Designing a minibinder against a bacterial DUF3592 domain-containing protein

The target is a bacterial DUF3592 domain-containing protein, with the sequence: MGLFDRLSRKRHVPTEQDRRAHLEKNGRITDGSIVDTETDENGAEIAYYFYSVHGVDFESSERLTEEQMRDPLRYAPGAKVGVRYDPKNHGNSILV

The starting design is a minibinder of 91 residues: MSREELIELLESDPGAWERFRPFFPPAVTELYERYRAAVEAGGSDDGRVALYVVDRERNEVHPPSFEELRERLRRIIEKYTPYILAYLALQ

Computed backbone of the complex, before any changes:
């Protein structure tokens, strides 16, 4: 891939995709739980989840992927889940 | 008991909350306790562990306001109220 292609691809790469890739590579795992879920108009599930890092609590949300939605009980309200968070920005996290 | 009476009772009475707490996901108790602390303290810090809500659009965090806690808690209570009413109908 040439320099121009890398610059063009980098300019058009979604920031969310970069955020998730960084967390997958560098994030730490803690325990969390699903507070509630919602279904958007396209049928995608949005999970609201709670976790703590060093005694500080966070509530965040994530649109679930098709793979995550394959098991409807995994991310149901009350489910215990893994949360991978950024050690340099504890509010930046994803569901495992 | 009417639906609205149950909602107001859960929001305002810790004894009622404790009785019906098992109907809610465990994390909701944390939101409830922070809401109650804010009501009782007039919004002042009571030394509890900080809670931050993540703003996904801005990738930032903020502590929830009293109104934000109240609105979120009430929406959750309303969602679970039908299960509690069904349980009470069987007693």
């Amino acid at each position: 891939m040439g320099l121009f292609d890398r610059l063009s691809r980098k300019r058009h790469v979604p920031t969310e995709q970069d955020r998730r890739a960084h967390l997958e590579k560098n994030g730490r795992i803690t325990d969390g739980s699903i507070v509630d879920t919602e279904t958007d108009e396209n049928g995608a599930e949005i999970a609201y989840y709670f976790y703590s890092v060093h005694g500080v609590d966070f509530e965040s949300s994530e649109r679930l992927t098709e793979e995550q939605m394959r098991d409807p009980l995994r991310y149901a309200p009350g489910a215990k889940v893994g949360v991978r968070y950024d050690p340099k920005n504890h509010g930046n996290s994803i569901l495992v | 008991m009417s639906r609205e009476e149950l909602i107001e009772l859960l929001e305002s009475d810790p004894g009622a909350w404790e009785r019906f707490r098992p109907f809610f996901p465990p994390a909701v108790t944390e939101l409830y306790e922070r809401y109650r602390a804010a009501v009782e303290a007039g919004g002042s810090d009571d030394g509890r562990v900080a809670l931050y809500v993540v703003d996904r659009e801005r990738n930032e965090v903020h502590p929830p306001s009293f109104e934000e806690l109240r609105e979120r808690l009430r929406r959750i209570i309303e969602k679970y109220t039908p299960y509690i009413l069904a349980y009470l109908a069987l007693q």

All structures and changes in binding described here are computed predictions, and none has been checked by measurement.

With V54E in the binder's first strand, predicted affinity decreases sharply. V54 makes a backbone hydrogen bond with target E59 and rests against target E59, S60 and G91. Glutamate keeps the backbone pairing and adds a hydrogen bond to S60, but gives up the packing on E59 and G91. A negative charge beside target E59 may cost more than the new bond returns.

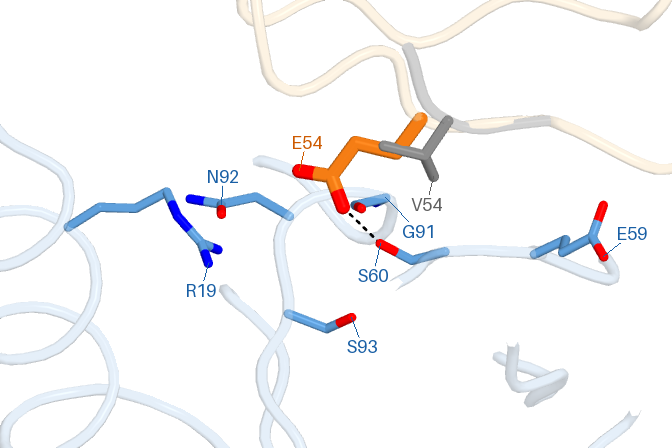
V54E, with the old side chain in gray, the new one in orange and target residues, including E59, S60 and G91, in blue. These views use one predicted model apiece and draw its polar contacts as dashes; the text counts only contacts that most of the models share.

The mutant L51I+V61I ranks far lower than the starting design. Binder L51 normally lies against target F50, D57 and F58, and binder V61 also meets F58. The mutant cannot be placed reliably on the target. Isoleucine preserves hydrophobicity, so shape may be the problem, but neither mutation can be singled out.

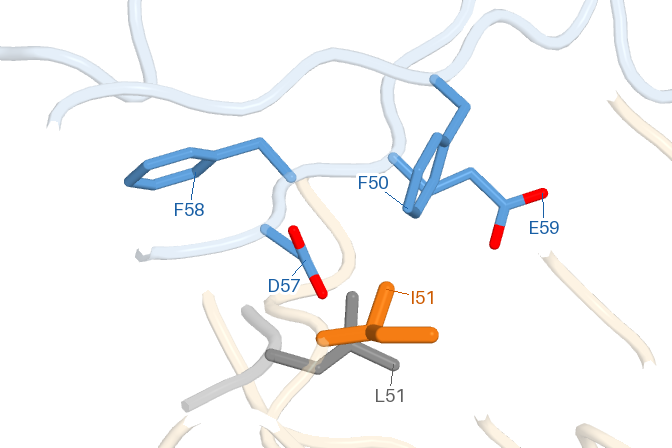
L51I, with target F50, D57, F58 and E59.

V54H+N59L is predicted to be deleterious. H54 keeps the backbone bond to target E59, hydrogen-bonds to target S60 and reaches target R19, but loses valine's contact with target G91. In the binder's second strand, N59 only grazes R19, and L59 makes no lasting contact. Histidine may be too bulky here, although its effect is not isolated.

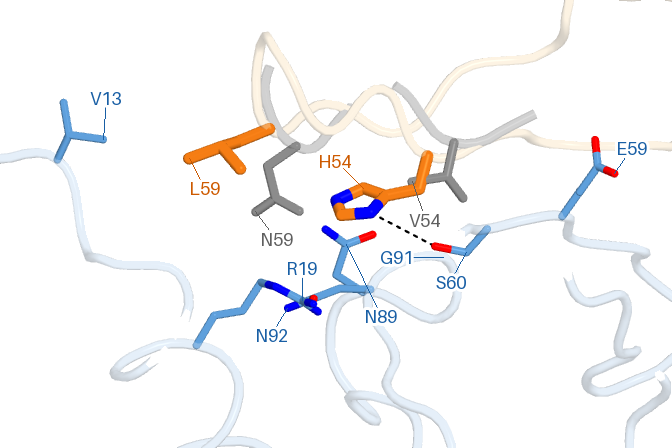
V54H+N59L, with target R19, E59, S60 and G91.

Predicted binding is reduced by R56Y. In its binder loop, R56 forms a salt bridge with target E16 and hydrogen-bonds to the backbone of target S61, though it lies near the like-charged target R19. Tyrosine instead leans on target R19 and N92 and hydrogen-bonds to target S60 and the backbone of G91 and S93. These new contacts apparently do not make up for the old ones.

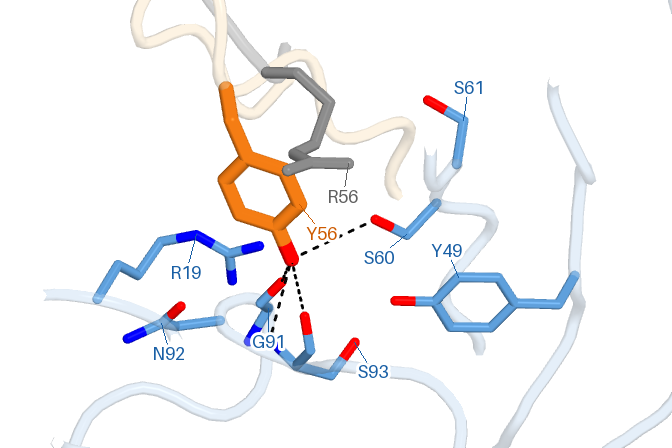
R56Y, with target R19, S60, S61, G91, N92 and S93.

Y80R, in the binder's fourth helix, leaves predicted binding essentially unchanged. Both side chains only brush target P77, which suggests that the position contributes little directly. The starting design remains the running best.

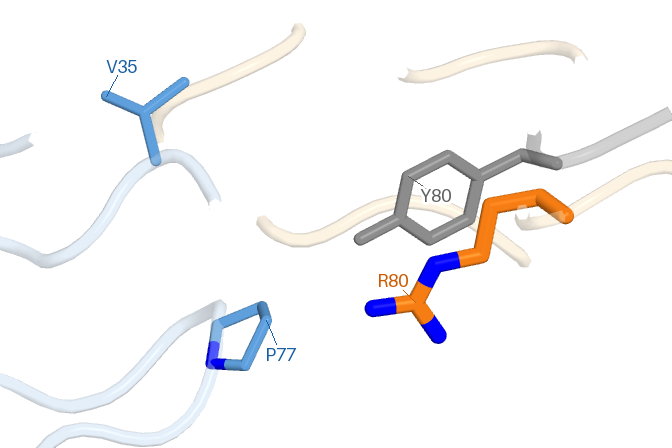
Y80R, with target V35 and P77.

The modelled interface deteriorates severely with L51A+R75D. No reliable bound structure emerges, so only the old contacts offer clues. Alanine removes most of the side chain that covers target F50 and F58, while aspartate reverses the charge that pairs binder R75 with target E38. Either loss could be responsible.

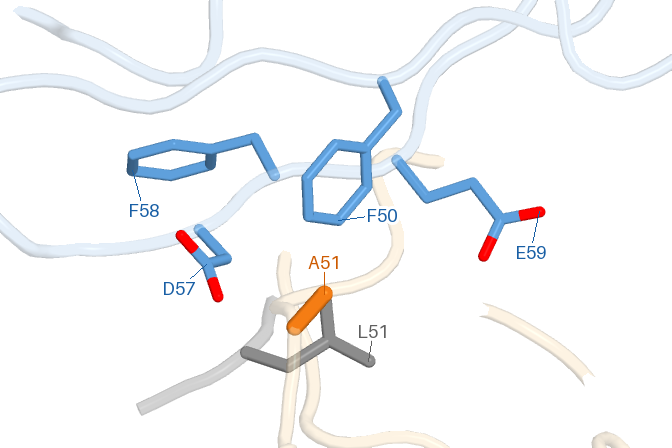
L51A, with target F50, D57, F58 and E59.

E30W+L51K ranks lower than the running best. W30, in the binder's third helix, lies against target F50 as E30 does. K51 leaves target F50, D57 and F58 for a salt bridge with target E59, and the bridge between binder R34 and target D57 disappears. The new charge pair seems a poor exchange for leucine's packing on the aromatic rings.

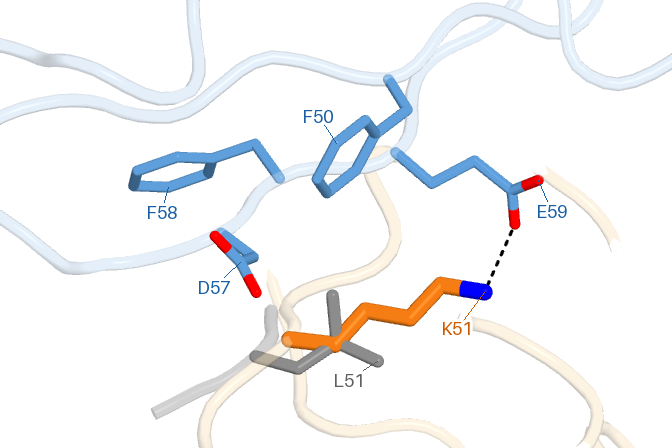
L51K, with target F50, D57, F58 and E59.

With E30H+L51K, predicted affinity also decreases. H30 retains the contact with target F50, while K51 touches target F58 and bonds to target D57 through the backbone. Binder A50 and Y52 lose their own backbone bonds to D57, and binder R34 loses its salt bridge, suggesting that the strand pairing is disturbed.

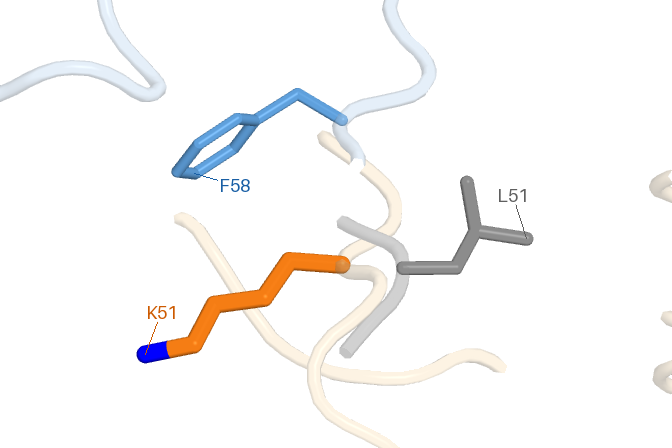
L51K and target F58, with the old binder laid onto the new pose.

K79N is predicted to be neutral and is not carried forward. The lysine's salt bridge to target D36 becomes a hydrogen bond from asparagine, and binder R75 picks up a bridge to D36. Elsewhere, binder I76 gains contact with target V35 and binder E30 leaves target F50. Neighbors on the fourth helix may compensate for the missing charge.

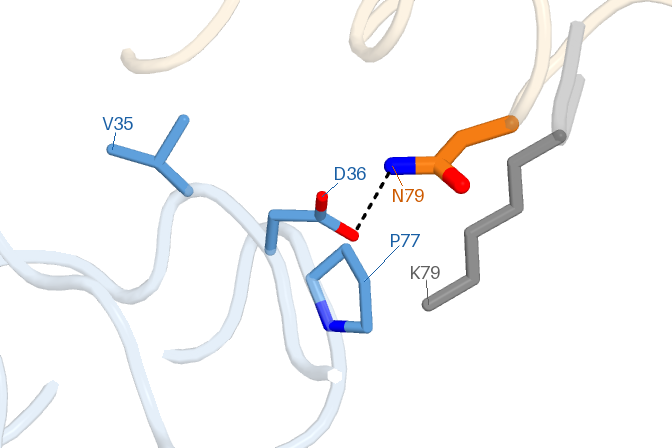
K79N and target V35, D36 and P77, with the old binder laid onto the new pose.

For R56S+N59L, predicted binding is reduced. Serine loses arginine's salt bridge to target E16 and its hydrogen bond to target S61, which it now scarcely reaches. Binder L59 settles against target R19. Shortening residue 56 is a plausible cause, but N59L may share in the effect.

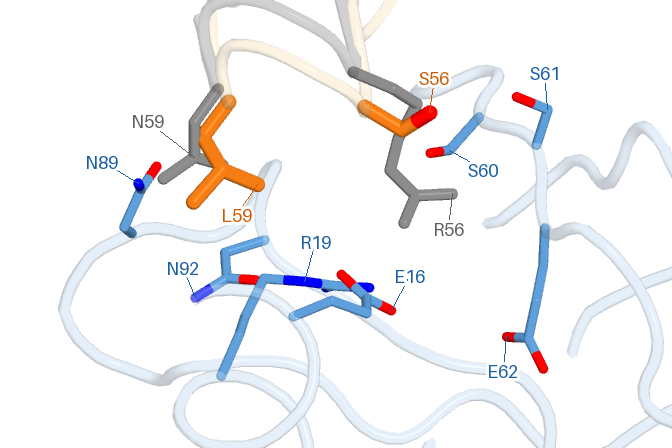
R56S+N59L, with target E16, R19, S60 and S61.

L51K on its own ranks far lower, and the mutant has no dependable placement on the target. This isolates position 51, where a charged side chain probably suits target F50 and F58 much less than leucine does. The contacts do not explain why the penalty is milder alongside E30W or E30H.

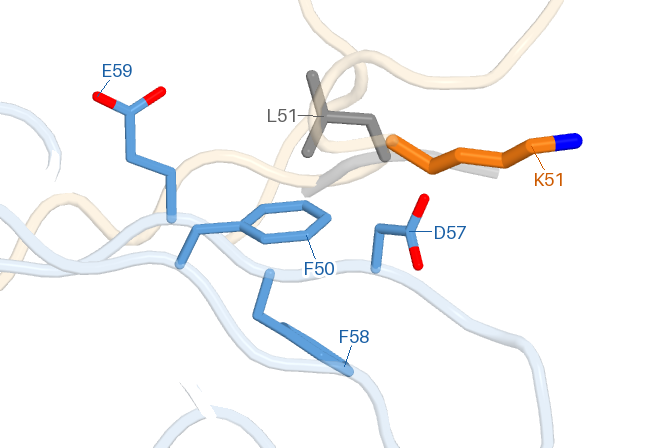
L51K, with target F50, D57, F58 and E59.

With L51N+V54R, the modelled interface deteriorates. The small, polar N51 only skims target F50, D57 and E59. R54 keeps the backbone bond to E59 and adds hydrogen bonds to target S60 and S61 and a salt bridge to target E62, but brings its charge close to target R19. Lost packing at 51, repulsion at 54, or both may outweigh the polar gains.

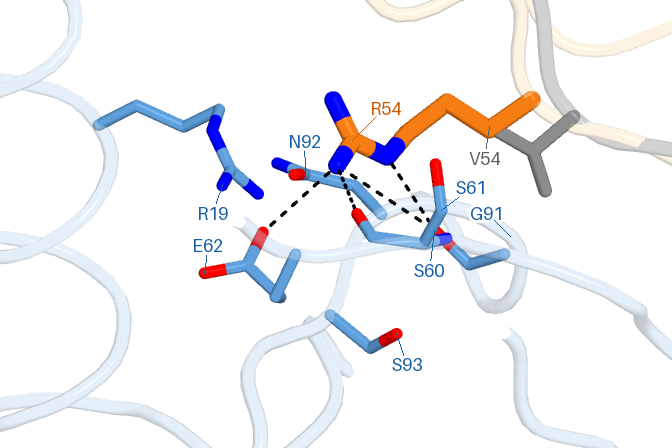
V54R, with target R19, S60, S61 and E62.

V53Y+R56L ranks about level with the running best, which is still the starting design. Y53 lies against target E59, which V53 hardly reaches. L56 gives up arginine's links to target E16 and S61 but also removes a positive charge near target R19, and binder Y80 gains a hydrogen bond to target D36. Gains and losses may cancel, so arginine at 56 does not appear indispensable.

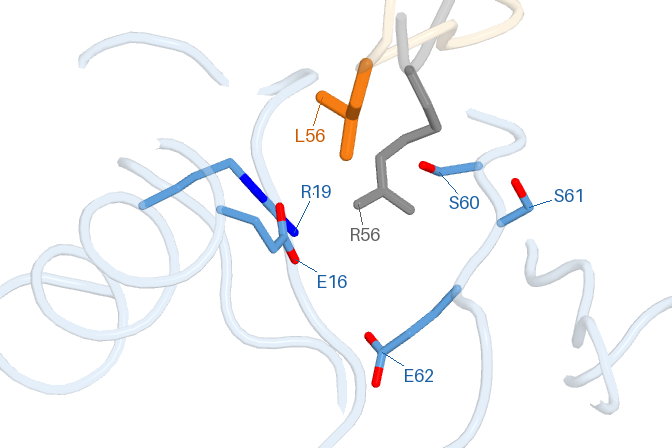
R56L, with target E16, R19 and S61.

With V54T, predicted affinity increases, and this mutant becomes the running best. Threonine keeps the backbone bond to target E59 and the packing against target S60, while adding hydrogen bonds to S60 and the backbone of target G91. Binder I76 also comes to rest on target D36. Glutamate, histidine and arginine at 54 bond to S60 too, so that bond alone is an unlikely explanation. Threonine probably fits because it offers a hydroxyl to this polar site while staying uncharged and keeping valine's compact, strand-favoring shape.

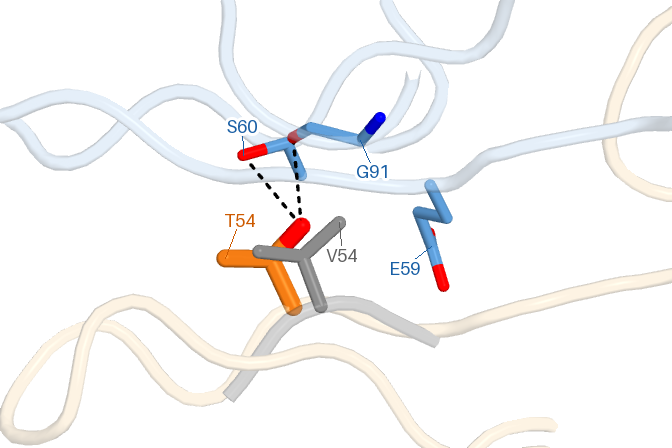
V54T, with target E59, S60 and G91.

R34K, added to the V54T design, is predicted to be deleterious. Lysine preserves the salt bridge to target D57 and packs against it, and binder A27 gains contact with target V35, but binder A50 loses its backbone bond to D57. Arginine's longer reach and broader head group may let the bridge and the strand pairing coexist more easily.

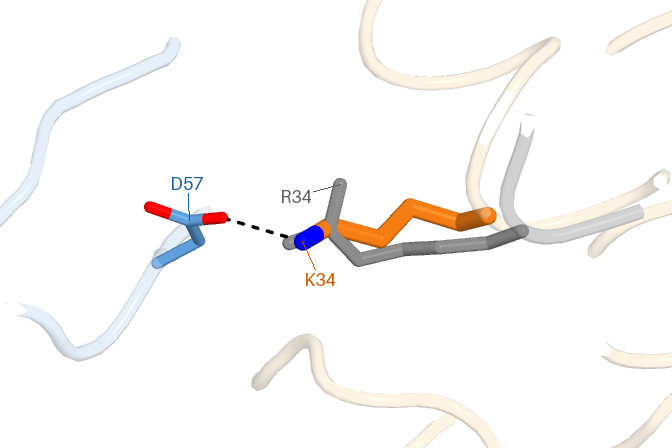
R34K, with target D57.

Predicted binding is greatly reduced by L51E, for which no trustworthy complex is obtained. In the running best, L51 sits against target D57 and F58. Glutamate would put a negative charge beside an aspartate and an aromatic ring, probably adding repulsion to the loss of hydrophobic contact.

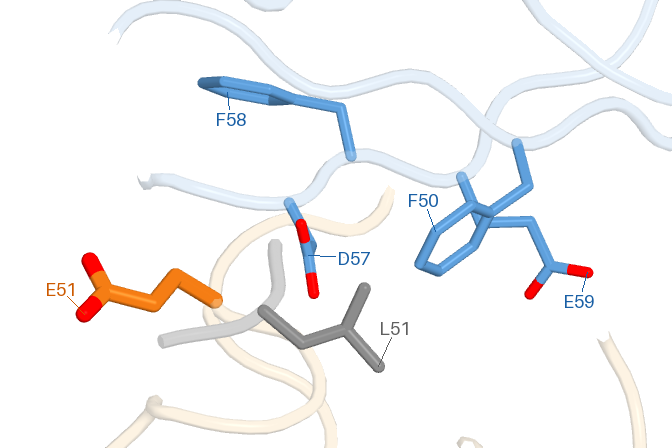
L51E and target F50, D57, F58 and E59, with the mutant laid onto the earlier design's pose.

With P25A+T81A, the modelled interface improves, and both mutations join V54T in the running best. In a binder loop, P25 touches target P77, whereas A25 touches both P77 and target V35. Binder residue 81 has no persistent target contact before or after. Removing proline may let the loop settle onto this nonpolar patch, and alanine at 81 may stabilize the fourth helix, but their contributions cannot be separated.

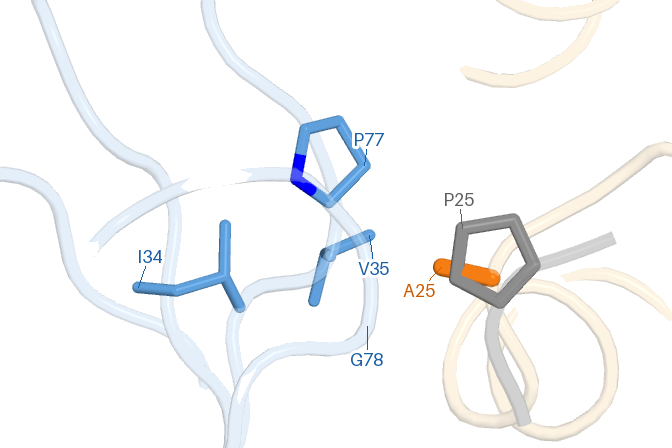
P25A, with target I34, V35, P77 and G78.

G43A ranks far lower than the new running best. Neither glycine nor alanine at this binder loop position holds a contact with the target. Yet binder A25 loses target V35, which binder A27 now touches, and binder A50 loses its backbone bond to target D57. The effect is presumably indirect: glycine allows backbone angles that alanine disfavors, and the loop may need them to position the first strand.

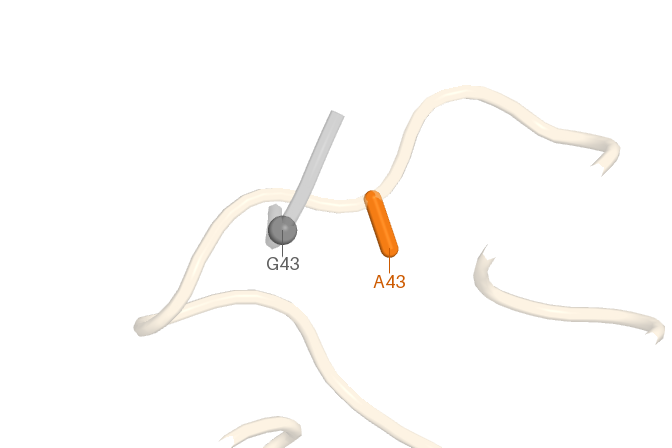
G43A, with no target residue near enough to be drawn.

For Y52M+Y80R, predicted affinity decreases steeply. M52 keeps the backbone bonds to target D57 and E59 and the contact with target F58, but loses tyrosine's packing on target V56. R80 drops Y80's faint contacts with target D36 and P77. Binder A25 also leaves target V35, and binder T54 loses its hydrogen bond to target S60. Since Y80R alone is neutral in the starting design, losing the ring at 52 is the likelier cause, although the backgrounds differ.

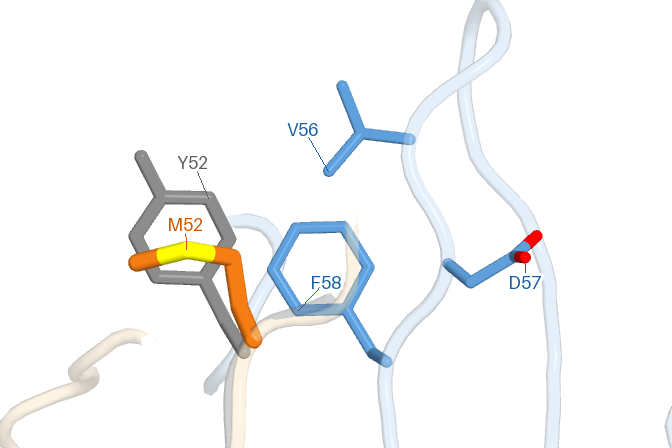
Y52M, with target V56, D57 and F58.

The best design overall is P25A+V54T+T81A, which ranks far higher than the start and has a confidently predicted interface. Its sequence is: MSREELIELLESDPGAWERFRPFFAPAVTELYERYRAAVEAGGSDDGRVALYVTDRERNEVHPPSFEELRERLRRIIEKYAPYILAYLALQ

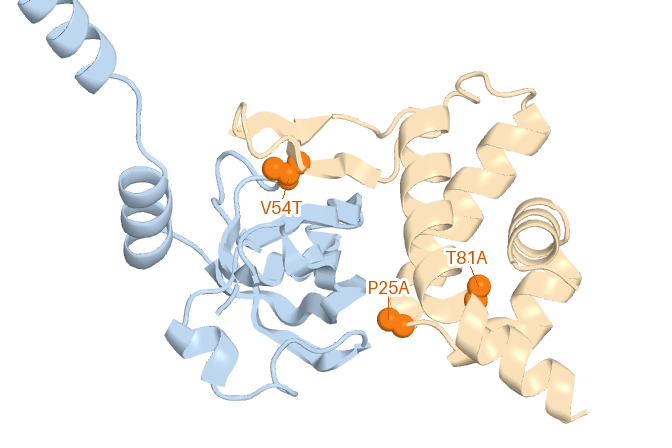
The final complex, with the target in pale blue, the binder in pale orange and the side chains that differ from the start as orange spheres.

Against this target, the predictions favor a binder strand that pairs with the backbone of target D57 and E59, here through binder A50, Y52 and T54. Its side chains should cover the neighboring hydrophobic surface, with leucine at 51 against target F50 and F58, and probably an aromatic ring at 52 against target V56 and F58. Position 54 favors a compact, uncharged side chain able to hydrogen-bond to target S60 and G91, as threonine does.

Around the strand, the favored design meets the target's acidic residues with basic ones: binder R34 with target D57, binder R72 with target E59, binder R75 with target E38 and binder K79 with target D36. Arginine is preferred to lysine at 34, whereas 79 tolerates asparagine and 80 tolerates arginine in the starting design. Alanines at binder 25 and 81 are favored as a pair, with A25 resting on target V35 and P77, and no mutant that replaces binder R56 ranks higher.

The predictions argue against charged or polar residues at binder 51, and more tentatively against shortening or reshaping that leucine. They also disfavor glutamate and probably bulky residues at 54, and alanine in place of the loop glycine at 43. Extra polar contacts generally do not improve predicted binding when they come at the expense of hydrophobic packing or backbone pairing.